Designing a minibinder against a bacterial clan AA aspartic protease

The target is a bacterial aspartic protease of clan AA, or possibly one domain of it.

Target sequence: MGKVIERVKFTSLFDPNKSIEVEAVIDTGATMVVLPQNLVDELGLKKVREVKVRYANNATEVKSIYGVVTIEIKGRTGNFDVLAEAEGSQPLIGQVVLEVLDLVVDPKTRTLIPNPRSPDMPMIEIL

Starting binder, 63 residues: MPEAVLDKIQEIVEEFYEKGFIFAFQIFENKKKNSWLLKIIFSDGSKYIYEIDENGKLIYKKQ

Structure prediction before any mutation:
Amino acid sequence: MGKVIERVKFTSLFDPNKSIEVEAVIDTGATMVVLPQNLVDELGLKKVREVKVRYANNATEVKSIYGVVTIEIKGRTGNFDVLAEAEGSQPLIGQVVLEVLDLVVDPKTRTLIPNPRSPDMPMIEIL
Amino acid sequence: MPEAVLDKIQEIVEEFYEKGFIFAFQIFENKKKNSWLLKIIFSDGSKYIYEIDENGKLIYKKQ
Repeated sequence: MGKVIERVKFTSLFDPNKSIEVEAVIDTGATMVVLPQNLVDELGLKKVREVKVRYANNATEVKSIYGVVTIEIKGRTGNFDVLAEAEGSQPLIGQVVLEVLDLVVDPKTRTLIPNPRSPDMPMIEIL
Repeated sequence: MPEAVLDKIQEIVEEFYEKGFIFAFQIFENKKKNSWLLKIIFSDGSKYIYEIDENGKLIYKKQ
């Protein structure tokens, strides 16, 4: 499948005047939101703790978690802690965001859409 | 959202940070009651529900 890129608004929940709007890659292979350190710093997020991340090749790495960011994407919002990555890396929207906001990837259009099974939203029959 | 509600949310979040981190949480406004409902998914997978009134007082808590 080709890359799915969506425009996402990130706002620091506890400092709401700090907000950015950037393109992020939708990466269902990632669990959490991933932001480059420079955007974490711009949002003024606070370090929460370090966690050990295990990759498919069984290698491990220590990553830092920062919180909290409000994410707005496709008219839906939620609040999340984020993993920090190297400066200049692409922001990633992981699976936890799709599940909490009940969004799915439409592979034909390569866009995020509301889950057709959402009981509180109009459903289009072709989904 | 009143500042008192946001302050209470921050207090709750910081208590969770003593033990882990937060995968996600959602904030829902109940306009009829002038209250805010928090649904939290903690890092161990457990779920919590809080309701906060417009003055920042916790009026409901459930795990």

The target's site includes a loop bearing Leu13 and Phe14, strand residues such as Val48, Arg49, Asn79 and Phe80, loop residues Val68 and Asp81, and helical Val96 and Val100. The binder meets it with its first helix and first strand. Every structure and outcome here is computed, and nothing has been measured. Each trial edits the baseline, the best binder so far.

Trial 1, Tyr17→Leu, scores far below the baseline. From the binder's helix, Tyr17 lies against the target's Val48, Val68 and Asp81, hydrogen bonds to Asp81 and makes a backbone hydrogen bond to Arg49. With leucine, no reliable pose emerges. The ring and its hydroxyl probably suit this partly greasy, partly charged patch.

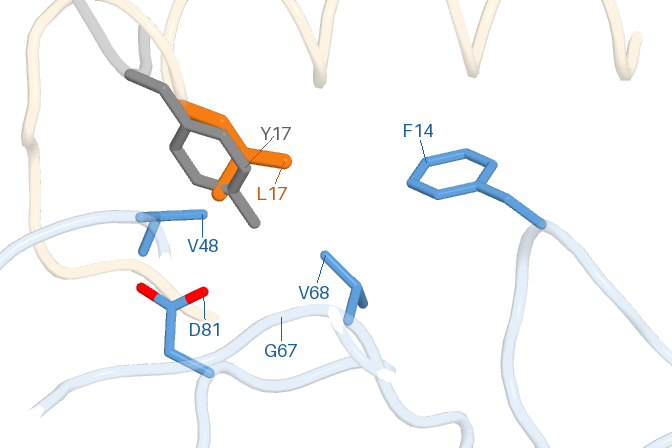
Tyr17→Leu near target Val48, Val68 and Asp81, with the old side chain gray, the new one orange and target residues blue. Throughout, dashed lines are the polar contacts of just the one model drawn; the text follows the consensus of the predictions, so the two can differ.

In trial 2, Leu6→Lys underperforms heavily in silico. Leu6, earlier in the helix, rests on the target's Leu13 and Phe14, whereas the lysine variant cannot be placed with confidence. A charge is likely unwelcome against these hydrophobic side chains.

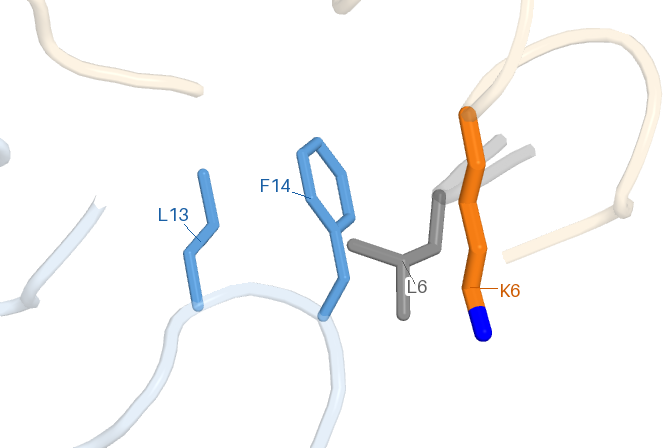
Leu6→Lys beside target Leu13 and Phe14.

Trial 3 tests Phe25→Tyr, which scores well below the baseline. In the binder's first strand, Phe25 touches the target's Leu13, Val68 and Asn79 and pairs backbones with Asn79. Tyrosine keeps the pairing but, in a shifted pose, leaves Leu13, reaches Phe80 and hydrogen bonds to Asp81. The binder's Tyr17 loses Asp81, so the new hydroxyl may be competing for an existing partner.

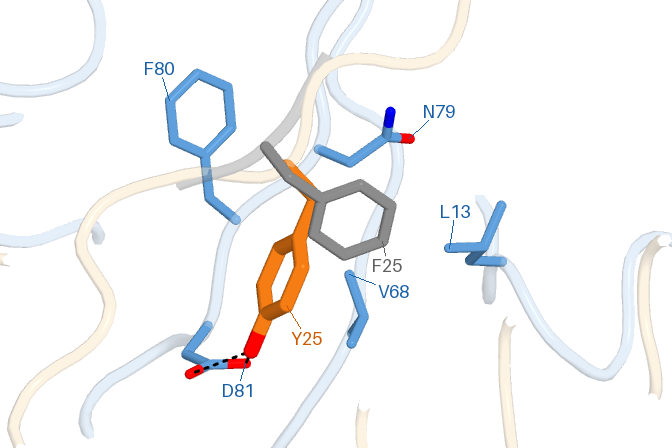
Phe25→Tyr among target Leu13, Val68, Asn79, Phe80 and Asp81.

Phe21→Glu, in trial 4, underperforms in silico. Phe21, in the loop between helix and strand, only grazes the target's Arg49. Glutamate gains a backbone hydrogen bond to that arginine but no salt bridge, and the binder's Ile9 loses the target's Phe14. Opposite charges alone do not appear to help.

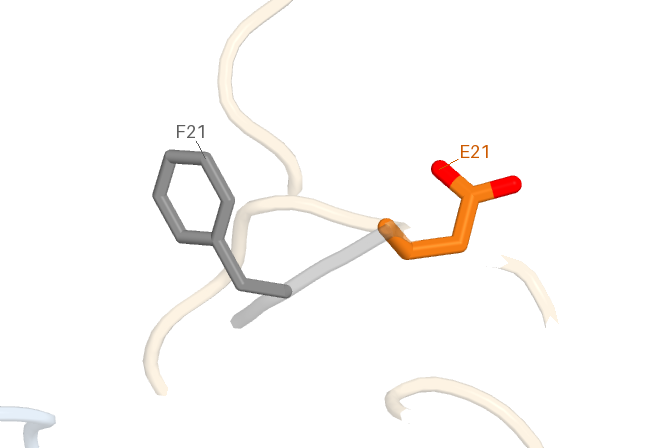
Phe21→Glu, with the old binder laid onto the new pose and no target residue near enough to draw.

Trial 5 brings Val13→Phe and a score far below the baseline. The binder's helical Val13 sits against the target's Phe14, and the variant has no dependable pose. A plausible reading is that a ring crowds a space suited to valine.

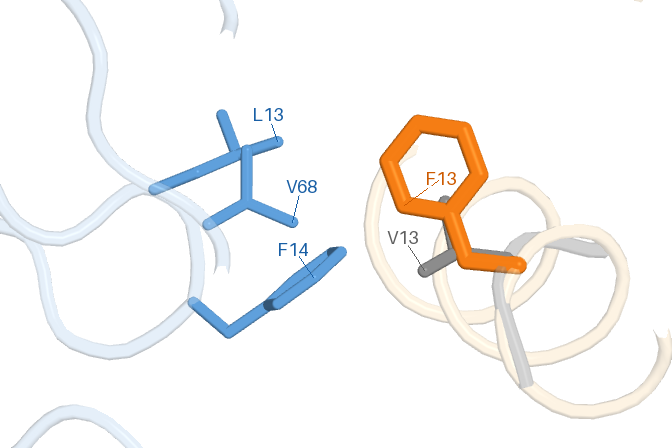
Val13→Phe laid onto the earlier pose, near target Leu13, Phe14 and Val68.

With Asp53→Ser, trial 6 outperforms the baseline in silico, and the edit is carried forward. Neither residue, in the binder's third strand, makes lasting contact with the target, so the contacts do not explain the gain. In the new baseline, binder Phe21 makes a backbone hydrogen bond to target Arg49, and binder Gln26 hydrogen bonds to the backbone of target Thr77.

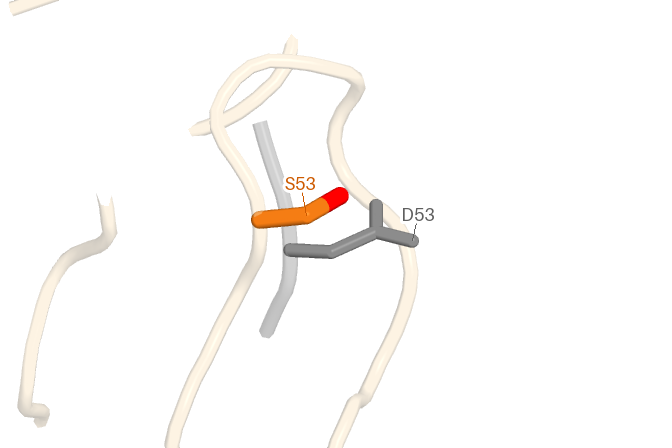
Asp53→Ser, with no target residue near enough to draw.

In trial 7, Gln10→Thr scores far below this baseline. Gln10 lies along the target's Phe14, while threonine leaves the pose uncertain. Short and branched near the backbone, threonine may both cover the ring poorly and unsettle the helix.

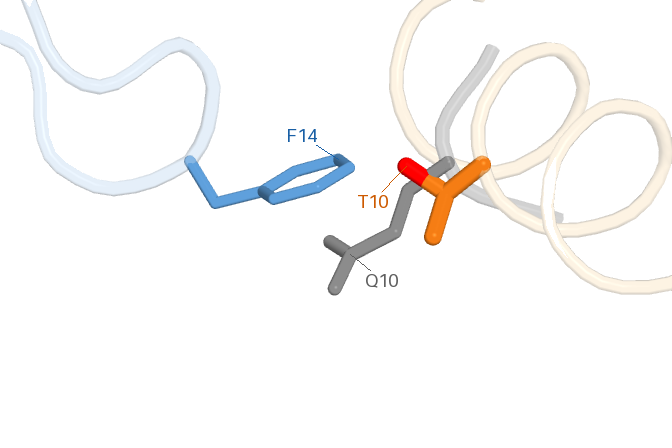
Gln10→Thr beside target Phe14.

Trial 8 tries Phe21→Glu on the Ser53 background, where it underperforms by a wide margin in silico. Phe21's backbone hydrogen bond to the target's Arg49 gives way to a glancing contact. Glutamate thus does worse whether that bond is gained or lost, which suggests that the side chain itself is the problem.

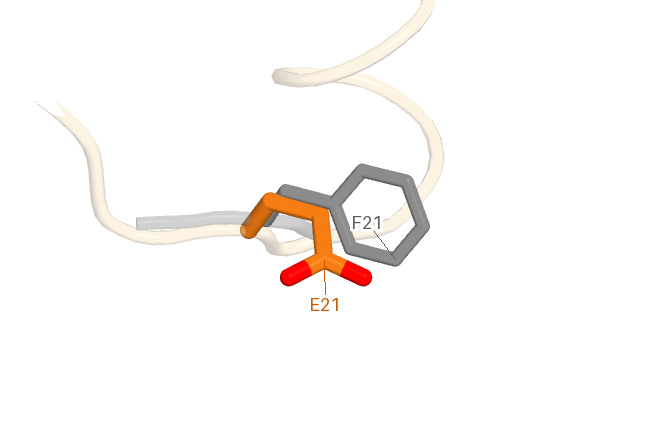
Phe21→Glu in the Ser53 binder, with no target residue in drawing range.

Ala24→Gly, trial 9, scores about level with the baseline and is not kept. In the first strand, Ala24 rests on the target's Phe80; glycine only brushes it and Asn79. The pose moves: binder Gly20 takes over the Arg49 bond from Phe21, Phe21 meets target Met32 and Ile65, and binder Ile27 leaves target Leu13. These gains and losses may cancel.

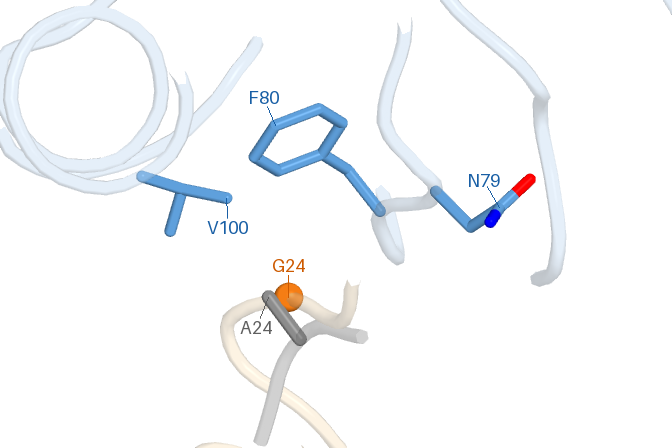
Ala24→Gly near target Asn79, Phe80 and Val100.

In trial 10, Ile9→Leu scores below the baseline. Both side chains reach the target's Phe14 from the helix, but with leucine the binder's Leu6 and Ile27 lose the target's Leu13. Shape seems to matter even between isomers, perhaps by positioning the neighbors.

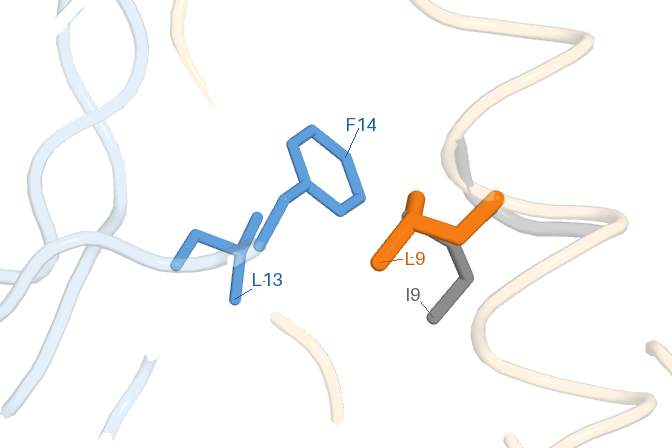
Ile9→Leu beside target Leu13 and Phe14.

Trial 11, Gln10→Ala, underperforms in silico. Alanine still touches the target's Phe14, as glutamine does, but probably covers less of it. Because alanine favors helices, its milder penalty compared with threonine fits the idea that both length and helix stability count.

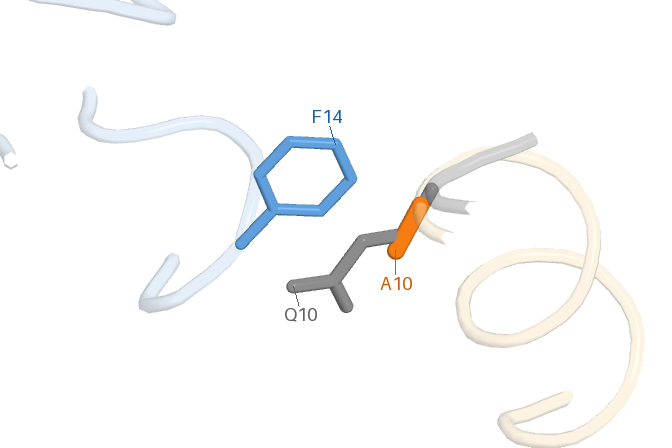
Gln10→Ala beside target Phe14.

For trial 12 the edit is Tyr17→Asn, and it scores below the baseline. Asparagine retains the target's Val48 but gives up Val68 and all contact with Asp81, including the hydrogen bond. Like leucine, it presumably lacks tyrosine's reach.

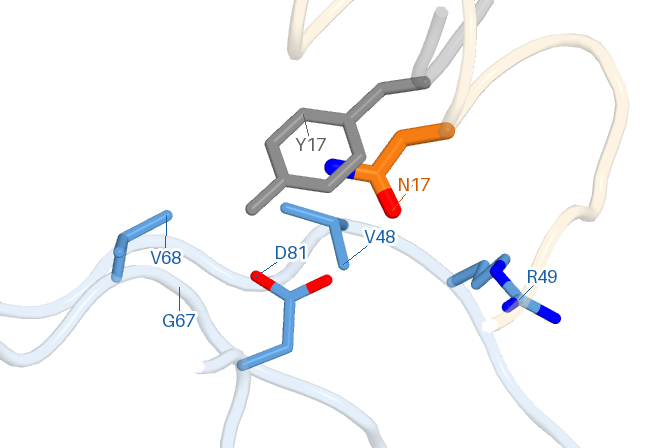
Tyr17→Asn near target Val48, Arg49, Val68 and Asp81.

Ala24→Gln underperforms severely in silico in trial 13. Glutamine leaves the target's Phe80 and just skims Val96. As the pose shifts, binder Ile22 meets target Arg49, but Phe21 loses its bond to that residue and Phe25 loses its backbone pairing with target Asn79. The longer side chain probably pries the strands apart.

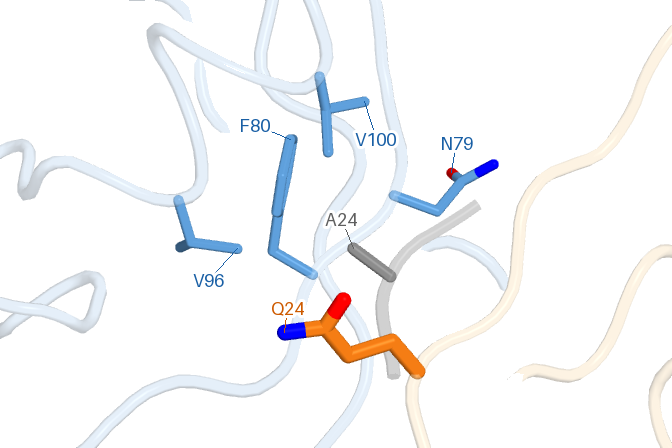
Ala24→Gln among target Asn79, Phe80, Val96 and Val100.

Trial 14, Ile9→Phe, scores far below the baseline. Isoleucine's contact with the target's Phe14 is replaced by no trustworthy pose at all. Together with the leucine result, this points to a closely fitted position with little room for another shape.

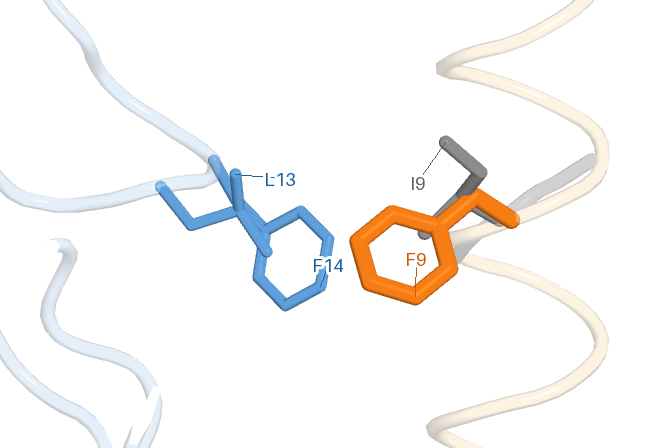
Ile9→Phe beside target Leu13 and Phe14.

In trial 15, Gln26→Asn underperforms sharply in silico. From the first strand, Gln26 leans on the target's Val100 and hydrogen bonds to the Thr77 backbone. Asparagine loses that bond and only grazes Gly78, Asn79 and Val100, while the binder's Phe21 loses its bond to target Arg49. The same amide, one carbon shorter, apparently cannot span the gap.

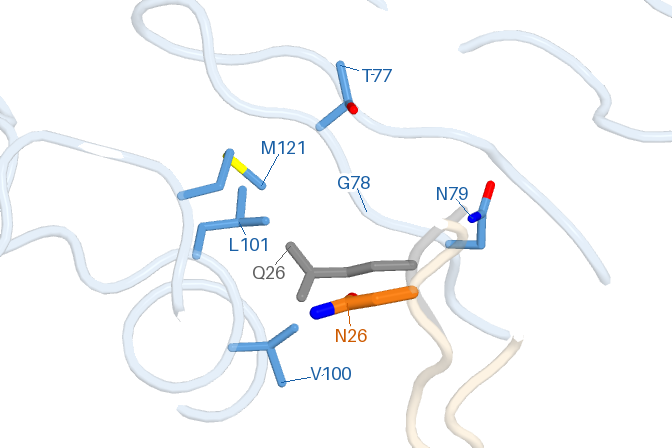
Gln26→Asn near target Thr77, Gly78, Asn79 and Val100.

Trial 16 makes Ala24→Val and scores far below the baseline. Valine contacts the target's Val100 in place of Phe80. The pose shifts, with binder Gly20 bonding to target Arg49 and Phe21 meeting Met32 and Ile65, while binder Gln26 loses its bond to Thr77. With glycine tolerated and both larger residues penalized, space here seems tight.

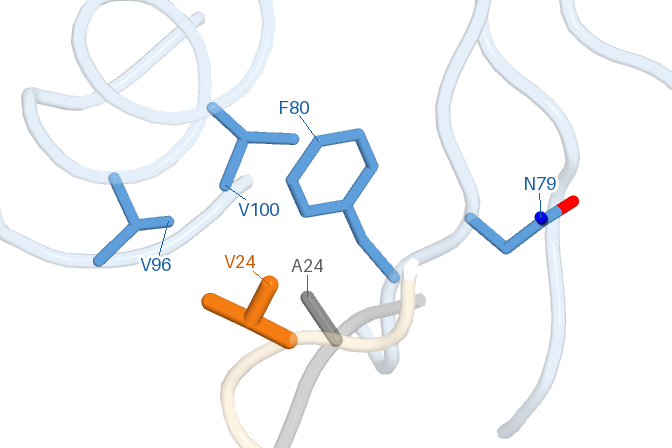
Ala24→Val among target Asn79, Phe80, Val96 and Val100.

Phe25→Leu, in trial 17, scores above the baseline and is carried forward. Leucine keeps the contact and backbone pairing with the target's Asn79 but no longer reaches Leu13 or Val68. The binder resettles, Gly20 replacing Phe21 as the partner of target Arg49, Phe21 meeting target Met32 and Ile65, and Gln26 releasing Thr77. Similar shifts accompany glycine and valine at position 24 without benefit, so they cannot be the whole explanation. A smaller nonpolar side chain may simply seat the strand better than either aromatic.

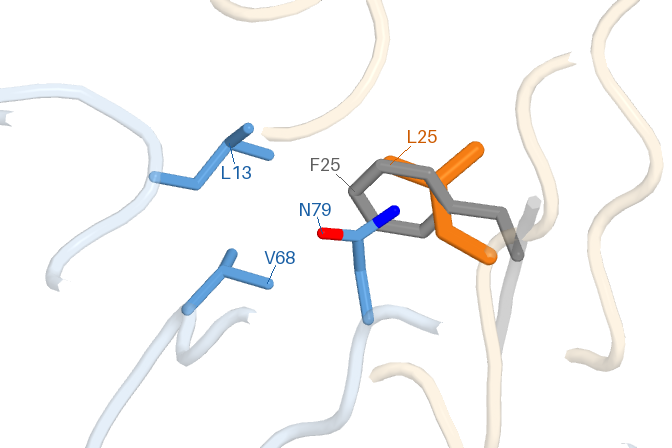
Phe25→Leu near target Leu13, Val68 and Asn79.

In trial 18, Gly20→Gln underperforms the new baseline greatly in silico. This loop position keeps its backbone hydrogen bond to the target's Arg49, and binder Glu18 and Phe21 add contacts there. However, binder Ile22 loses target Val68, and binder Phe23 loses target Met32. Glycine's flexibility may be what lets those hydrophobic residues settle.

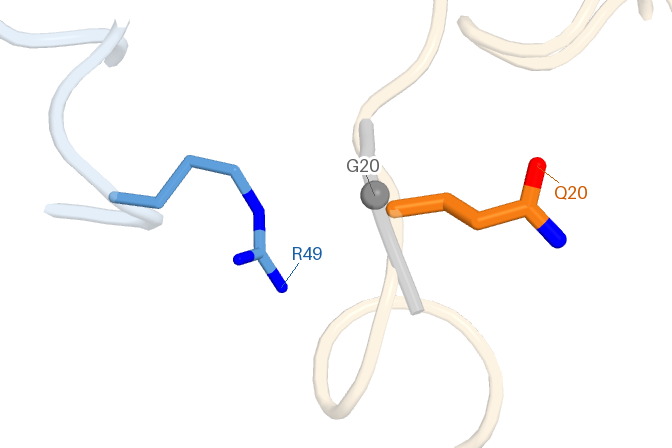
Gly20→Gln beside target Arg49.

The best design overall carries Asp53→Ser + Phe25→Leu. It scores far above the starting binder, and its interface is predicted with confidence.

Final sequence: MPEAVLDKIQEIVEEFYEKGFIFALQIFENKKKNSWLLKIIFSDGSKYIYEISENGKLIYKKQ

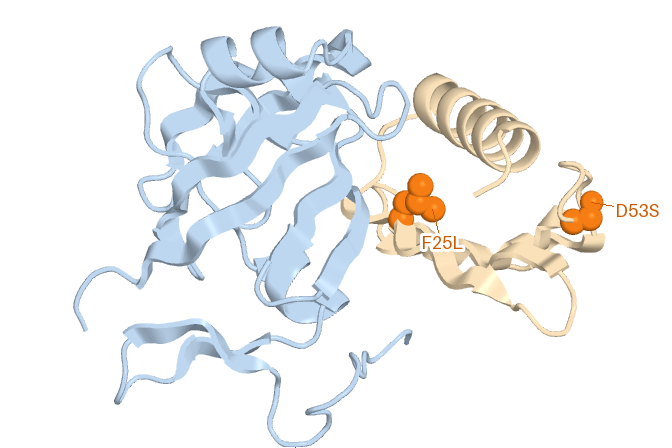
The whole final complex, with the target pale blue, the binder pale orange and side chains that differ from the start as orange spheres.

The predictions favor a helix that closely fits the target's Leu13 and Phe14, using hydrophobic Leu6, branched Ile9 and Val13, and the long side chain of Gln10. Binder position 17 prefers tyrosine, which touches target Val48 and hydrogen bonds to Asp81. In the loop, they favor glycine at 20, bonded through the backbone to target Arg49, and phenylalanine over glutamate at 21. Binder Phe21, Ile22 and Phe23 together cover target Met32, Ile65 and Val68.

Along the binder's strand, the predictions favor a very small residue at 24, facing target Phe80, leucine at 25, pairing backbones with target Asn79, and glutamine at 26, reaching target Val100. Away from the interface, serine is preferred to aspartate at 53. They argue against a positive charge at 6, a negative charge at 21, added bulk at 9, 13, 20 or 24, shorter side chains at 10, 17 or 26, and a tyrosine at 25 that may compete for the target's Asp81.